# Mutating a nanobody against a single-stranded DNA-binding protein

The target is a single-stranded DNA-binding protein from Chloroflexota, one of a family that coats exposed DNA during replication and repair. The site in question spans a helix and neighboring strands.

Target sequence: MNKLILIGNLGRDPEMNYTQQGVAVTKFSLAVSRTSRSSTGERQTETEWFNITAWRQLAETCASYLKKGQKVYIEGRLQSRKYTDRNGVERTAYDVIANEMEMLTPKNQQPSDGGSDSYLNGPDDDGLGDLEDHPF

Starting nanobody: QVQLVESGGGLVQAGGTLKLSCAASGSISSFNFLAWYRQAPGKQRELVASILSSDRRYYADSVKGRFTISKDNAENTLYLRMNSLKPEDTAVYYCKANGLEGRKAVDYWGQGTQVTVSS

Predicted starting complex, target first:
Amino acid sequence: MNKLILIGNLGRDPEMNYTQQGVAVTKFSLAVSRTSRSSTGERQTETEWFNITAWRQLAETCASYLKKGQKVYIEGRLQSRKYTDRNGVERTAYDVIANEMEMLTPKNQQPSDGGSDSYLNGPDDDGLGDLEDHPF
Amino acid sequence: QVQLVESGGGLVQAGGTLKLSCAASGSISSFNFLAWYRQAPGKQRELVASILSSDRRYYADSVKGRFTISKDNAENTLYLRMNSLKPEDTAVYYCKANGLEGRKAVDYWGQGTQVTVSS
Repeated sequence: MNKLILIGNLGRDPEMNYTQQGVAVTKFSLAVSRTSRSSTGERQTETEWFNITAWRQLAETCASYLKKGQKVYIEGRLQSRKYTDRNGVERTAYDVIANEMEMLTPKNQQPSDGGSDSYLNGPDDDGLGDLEDHPF
Repeated sequence: QVQLVESGGGLVQAGGTLKLSCAASGSISSFNFLAWYRQAPGKQRELVASILSSDRRYYADSVKGRFTISKDNAENTLYLRMNSLKPEDTAVYYCKANGLEGRKAVDYWGQGTQVTVSS
């Protein structure tokens, strides 16, 4: 079994393209953050970036409904590829091939508090230095 | 239920122009992905052009520079302007929308409009 489940926020708007055969492909990155403690006990936020690839119908859906900063659930499989960097060093890149996507950002609940516009200016997605665990 | 209805097809001489329309029964602004596909006899359905809610547009190589996709939210209609038509553009043209029912992606298709380009 090869299954990966991610909950995270988009780093930027998805990019959709078509292959020569007219097959839709959409790529985006997810930031998955957690709060941990340093060896001295200070709170630290660690963020891992994942490269997501979606094909066909899911590609169209991701490109049309997802935007920078949105929280999403992604289920798919991990795929590795090897390449040689500009210094001649072999490297491994990882791609997540998405099979399912669920939007987790509540649209109708965004402005529930009187100063809800500040919610979009909150440090959660803008602040890799936010230093708080990113709950799922 | 969402319905898509194409119109504007017909017979045209090579080099001519047609403008296809796709009327939606629901609000077209509720769809973030809209596209035109075509199917010639004996061939598979192929993408012609697509447009995202961001106004980012994509064209098949065979139609680049000749065809223009656009939408009008006030008229609730998707368009395909086809210039410099060639006999190989002869096909049934389909309108497509990608939407969500709950949290699942779904495709909505029109029934198609025939375009015939005579030499």

The target's helix presents polar Q57, T61 and S64, acidic E60 and aromatic Y65, while a strand offers M16 and Y18 for packing. The starting nanobody meets the helix mainly with its CDR1 and CDR3 loops, and the strand mainly with CDR2. Residues are numbered sequentially along each chain, not by an antibody scheme.

All structures and outcomes here are computed rather than measured, and real binding may differ. Each step mutates the best design so far, called the parent.

## Step 1: N98Y and L100P

In CDR3, N98 hydrogen-bonds to target T61, L100 rests against target Y65, and both backbones bond to that tyrosine. How does the N98Y, L100P variant stack up against the parent? Far behind it in predicted binding.

No reliable docking emerges. Tyrosine may be too bulky here, and proline may distort a backbone that makes contacts of its own.

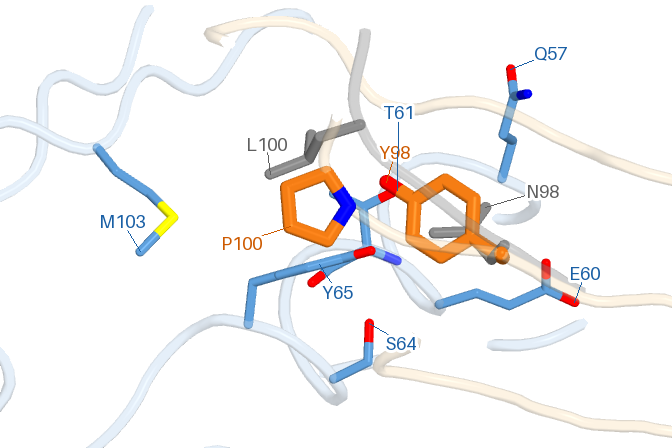
N98Y and L100P laid onto the parent's pose near target T61 and Y65, with old side chains gray, new ones orange and target residues blue. Only one of the repeated predictions is pictured each time, with dashes for its possible hydrogen bonds; only those that persist from model to model count as bonds in the text.

## Step 2: Y58N and N98R

The binder's Y58 lies against target Y18, while its N98 bonds to the helix. Would Y58N with N98R tighten or loosen the grip? Loosen it greatly, the prediction says.

The variant's placement is uncertain. Losing an aromatic contact could be responsible, as could forcing a long, charged side chain against the helix.

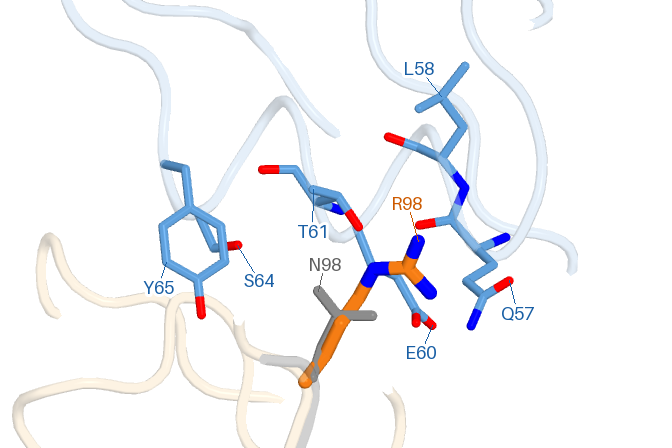
N98R laid onto the parent's pose beside target E60, T61 and Y65.

## Step 3: N32G and L52F

Binder N32 touches target S64 and Y65 and bonds to the S64 backbone, and binder L52 touches target M16. Do N32G and L52F affect binding? They seem to: predicted binding improves, and this becomes the parent.

F52 keeps M16 and reaches target A63 and S64. The backbones of binder G32 and S30 now bond to target Y65, replacing the bond from binder N98, and binder K104 gains a salt bridge to target E100. The larger ring plausibly bridges strand and helix while glycine lets CDR1 settle closer, though their contributions can't be separated.

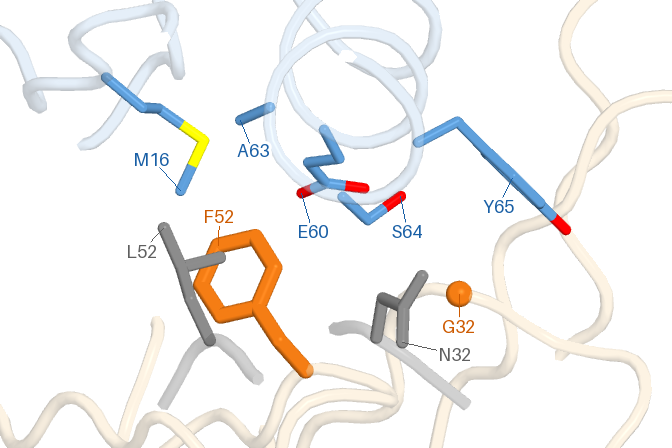
L52F and N32G beside target M16, A63, S64 and Y65.

## Step 4: K104R and A105V

In CDR3, K104 pairs with target E100, and A105 sits against target Q57 and L58. Where does the K104R, A105V variant stand against the parent? Behind it in modelled binding.

V105 touches target Q57 and T61, but R104 finds no lasting partner. The lost salt bridge is a likely cost: keeping a charge does not guarantee keeping its interaction.

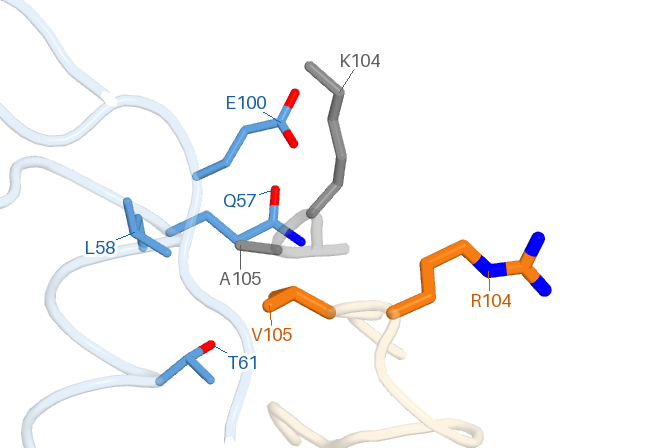
A105V and K104R with target Q57, L58, T61 and E100.

## Step 5: G32S and L100K

The binder's G32 bonds through its backbone to target Y65, and its L100 nestles among target T61, Y65 and M101. Would G32S and L100K strengthen or weaken the hold? They are expected to weaken it sharply.

There is no dependable pose to inspect. Lysine may bring charge into a largely nonpolar contact, and serine may crowd CDR1.

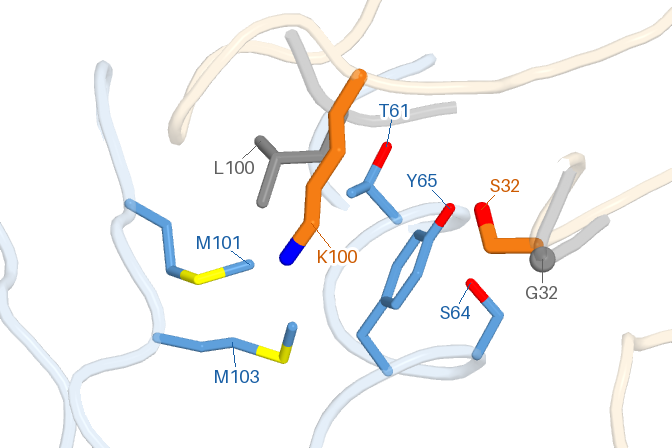
L100K and G32S laid onto the parent's pose near target T61, Y65 and M101.

## Step 6: N98T and R103K

Binder N98 now bonds to target Q57, E60 and T61. Binder R103 forms a salt bridge with target E102, bonds to target Y73 and pairs backbones with target M101. Do N98T and R103K make a difference? Apparently a large one: computed binding weakens.

The binder can't be placed with confidence. Both swaps look mild, but threonine is shorter than asparagine and lysine has fewer hydrogen-bond donors than arginine, so either network might unravel.

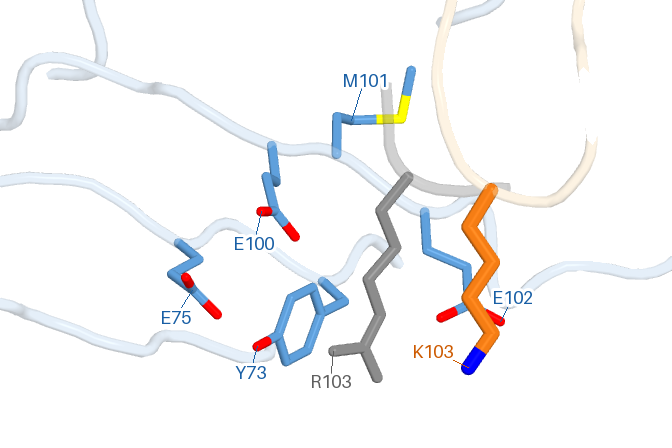
R103K laid onto the parent's pose beside target Y73, M101 and E102.

## Step 7: L100I and R103Q

The binder's L100 contacts target T61, Y65 and M101, and its R103 holds target Y73 and E102. How does the L100I, R103Q variant compare on binding? It is predicted to trail the parent.

I100 touches target Y65 and M103, and Q103 bonds to the M103 backbone. Neutral glutamine cannot replace the salt bridge, which may explain the drop.

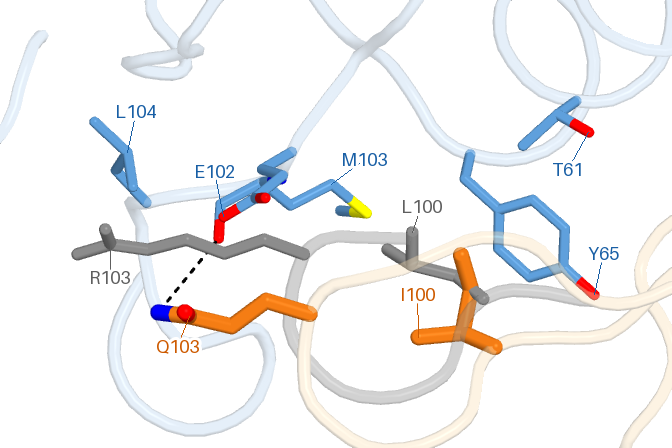
R103Q and L100I near target Y65, E102 and M103, with the parent laid onto the new pose.

## Step 8: Y58W, N98Q, G99A and L100Y

Binder Y58 leans on target Y18. In CDR3, N98 bonds to the helix, while G99 grazes target T61 and Y65 and L100 presses against them. Would Y58W, N98Q, G99A and L100Y tighten or loosen the grip? Loosen it, according to the model.

No clear binding arrangement results. Every mutation adds bulk, so crowding is plausible, but none can be singled out.

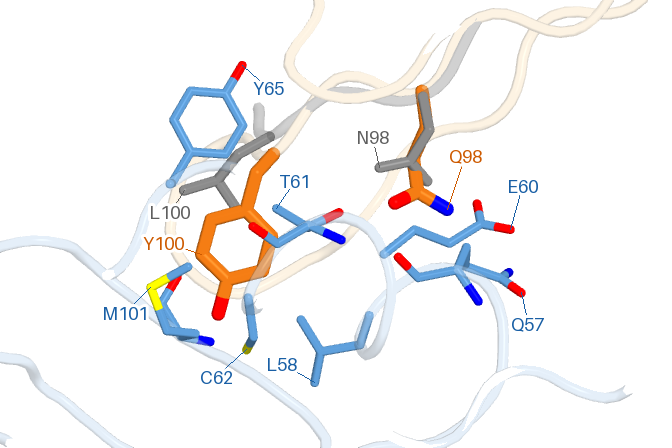
L100Y and N98Q laid onto the parent's pose near target E60, T61 and Y65.

## Step 9: G32K and F52S

Binder G32 bonds to target Y65, and binder F52 covers target M16, A63 and S64. Do G32K and F52S change binding? It appears so: predicted binding falls steeply.

Again the docking is unresolved. Serine probably leaves the ring's patch uncovered, and lysine may fit poorly so near the helix.

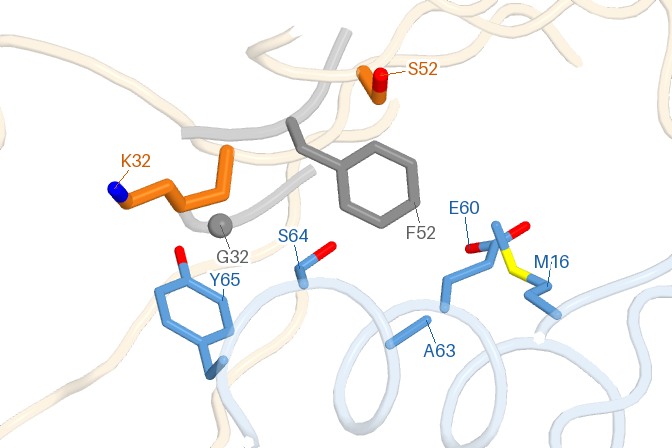
G32K and F52S with target M16, A63, S64 and Y65.

## Step 10: Y58L, N98L, K104R and A105V

The parent still dates from step 3. Its Y58 touches target Y18, its N98 bonds to the helix, its K104 pairs with target E100, and its A105 meets target Q57 and L58. How does a variant with Y58L, N98L, K104R and A105V measure up? Ahead in predicted binding, so all four carry forward.

The pose shifts. Binder L58 contacts target M16 and Y18, binder L98 lies against target E60 with a backbone bond to Y65, and binder V105 touches target T61 and Y65. R104 again lacks a steady partner, and binder R103 stops packing against target E102.

K104R and A105V lost ground by themselves in step 4, so one or both leucines appear to make the difference. Compact nonpolar side chains may suit the shifted fit.

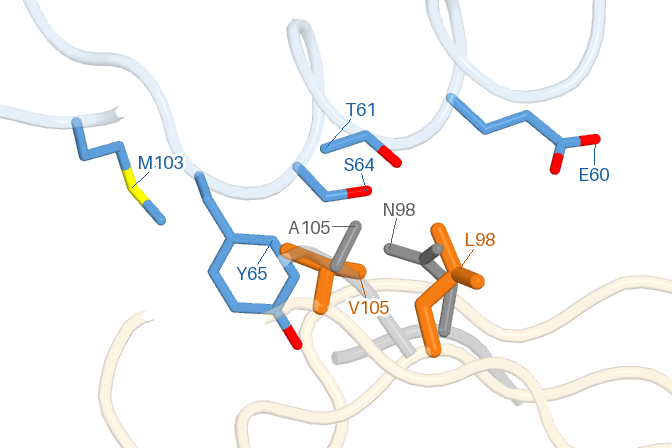
N98L and A105V near target E60, T61 and Y65, with the previous parent laid onto the new pose.

## Step 11: F33Y and D107A

Binder F33 sits against target M16 and E60, while binder D107 only brushes target Q57. Would F33Y and D107A firm up or relax the hold? Firm it up, in the model, making this the new parent.

Y33 adds a hydrogen bond to target E60 and contact with S64, and binder A60 now meets target Y18. A107 stays peripheral. The new bond may help, but so may removing a negative charge that earlier lay near target E60.

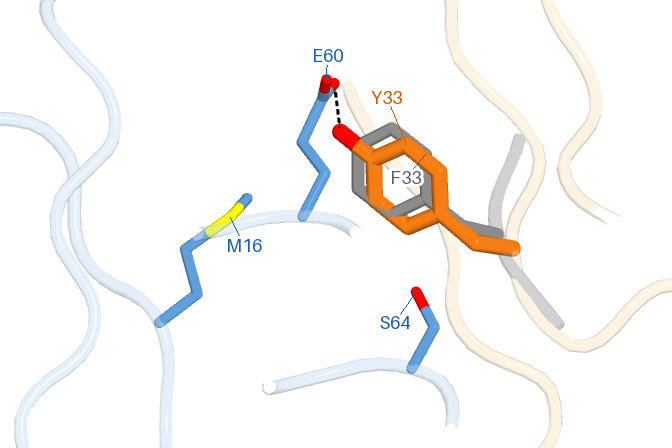
F33Y beside target M16, E60 and S64.

## Step 12: Y33F and S50N

Binder Y33 bonds to target E60, and binder S50 bonds to target Y18 through both side chain and backbone. Do Y33F and S50N affect binding? They seem to: computed binding improves, and both are kept.

F33 gives up the E60 bond, so that bond appears dispensable. N50 makes the same kinds of bonds as serine, but its surroundings change. Binder L58 gains a backbone bond to target Y18, and framework residues E46 and L47 engage target G22, while binder R56 lets go of target E15 and M16. Asparagine may seat this face better along the strands.

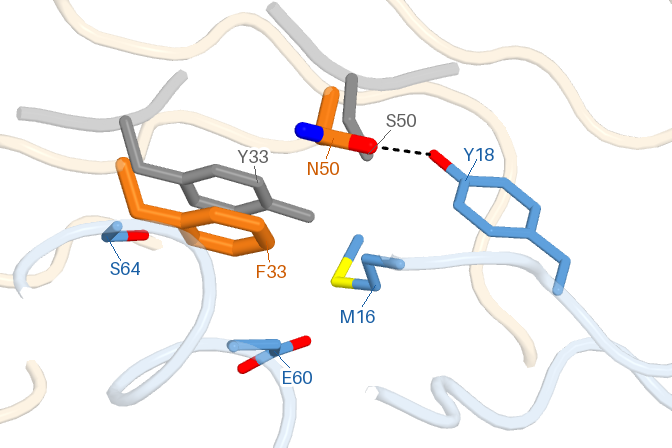
Y33F and S50N with target M16, Y18 and E60.

## Step 13: F31W and F52H

The binder's F31 scarcely reaches target Y65, whereas its F52 spans target M16, A63 and S64. How does the F31W, F52H variant fare against the parent? Far behind on expected binding.

W31 makes no consistent contact. H52 bonds to the target's A63 backbone and touches S64 but leaves M16. The pose shifts, and two backbone bonds to target Y18 disappear. A smaller, more polar ring probably bridges strand and helix poorly, though tryptophan may contribute.

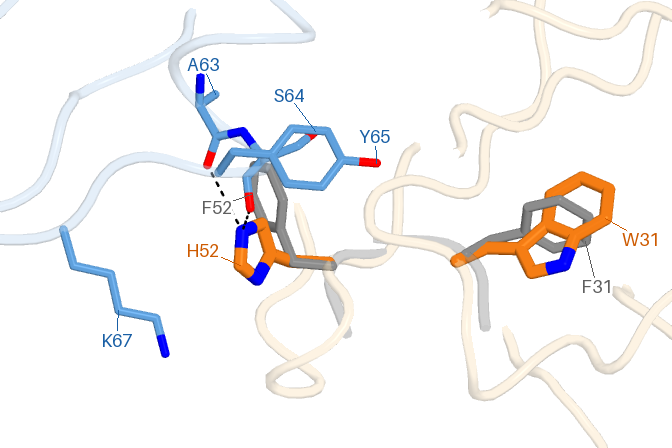
F52H and F31W near target A63, S64 and Y65, with the parent laid onto the new pose.

## Step 14: F52L and L98N

Binder F52 covers target M16, A63 and S64, and binder L98 touches target Q57 and E60. Would restoring the starting residues, with F52L and L98N, tighten or loosen the grip? Loosen it considerably, by prediction.

L52 only skims A63 and S64. N98 keeps the backbone bond to target Y65 but loses leucine's packing, and the framework releases target G22. Reduced nonpolar contact at either position could unseat the binder.

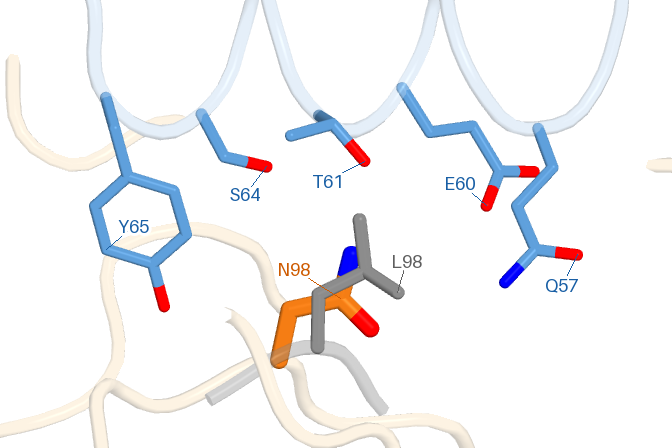
L98N beside target Q57, E60, T61 and Y65.

## Step 15: F52Y and G102D

Binder F52 lies across target M16, A63 and S64, and binder G102 has no stable contact. Do F52Y and G102D matter? They appear to: modelled binding is much weaker.

Y52 keeps A63 and S64 but loses M16, and D102 finds no regular partner. The added hydroxyl may displace the ring, or the new charge may be unwelcome. The contacts alone don't explain so large a drop.

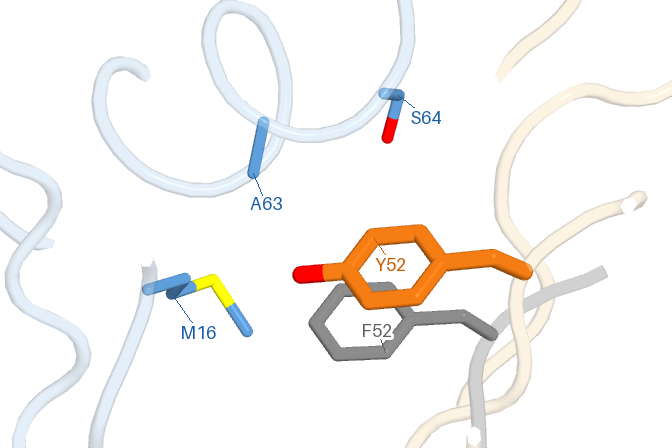
F52Y beside target M16, A63 and S64.

## The resulting design

The best design comes from step 12, with predicted binding far better than the start and a confidently modelled interface. It carries N32G, S50N, L52F, Y58L, N98L, K104R, A105V and D107A.

Final sequence: QVQLVESGGGLVQAGGTLKLSCAASGSISSFGFLAWYRQAPGKQRELVANIFSSDRRLYADSVKGRFTISKDNAENTLYLRMNSLKPEDTAVYYCKALGLEGRRVVAYWGQGTQVTVSS

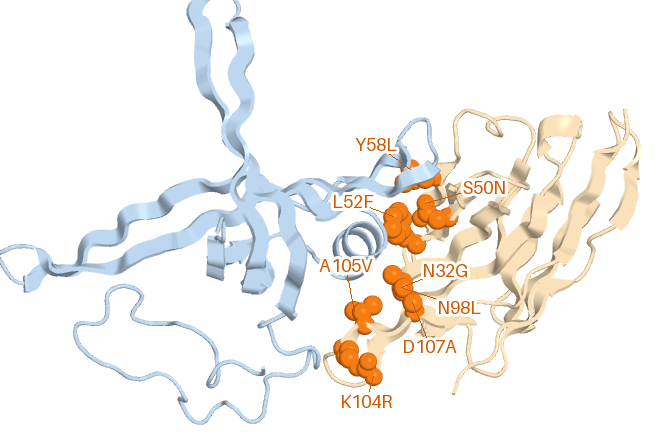
The final complex, with the target pale blue, the binder pale orange and side chains that differ from the start as orange spheres.

## What this target wants from a binder

Every step combines mutations, so preferences at single positions are inferences. Along the strands, the predictions favor phenylalanine at binder position 52, linking target M16 to A63 and S64 on the helix. They also favor leucines at binder positions 47 and 58 against target Y18, with asparagine at 50 hydrogen-bonding to it.

On the helix, they favor medium-sized nonpolar side chains in CDR3 (L98, L100 and V105) and a glycine at binder position 32 whose backbone bonds to target Y65. Target E60 is met by the binder's F33 ring, a hydrogen bond from Y37 and a salt bridge from K96, though the last two are never varied.

The predictions argue against smaller or more polar residues at binder position 52, tyrosine or arginine at 98, and proline or lysine at 100. Overall, they favor snug nonpolar packing around target M16, Y18 and Y65, supported by backbone hydrogen bonds.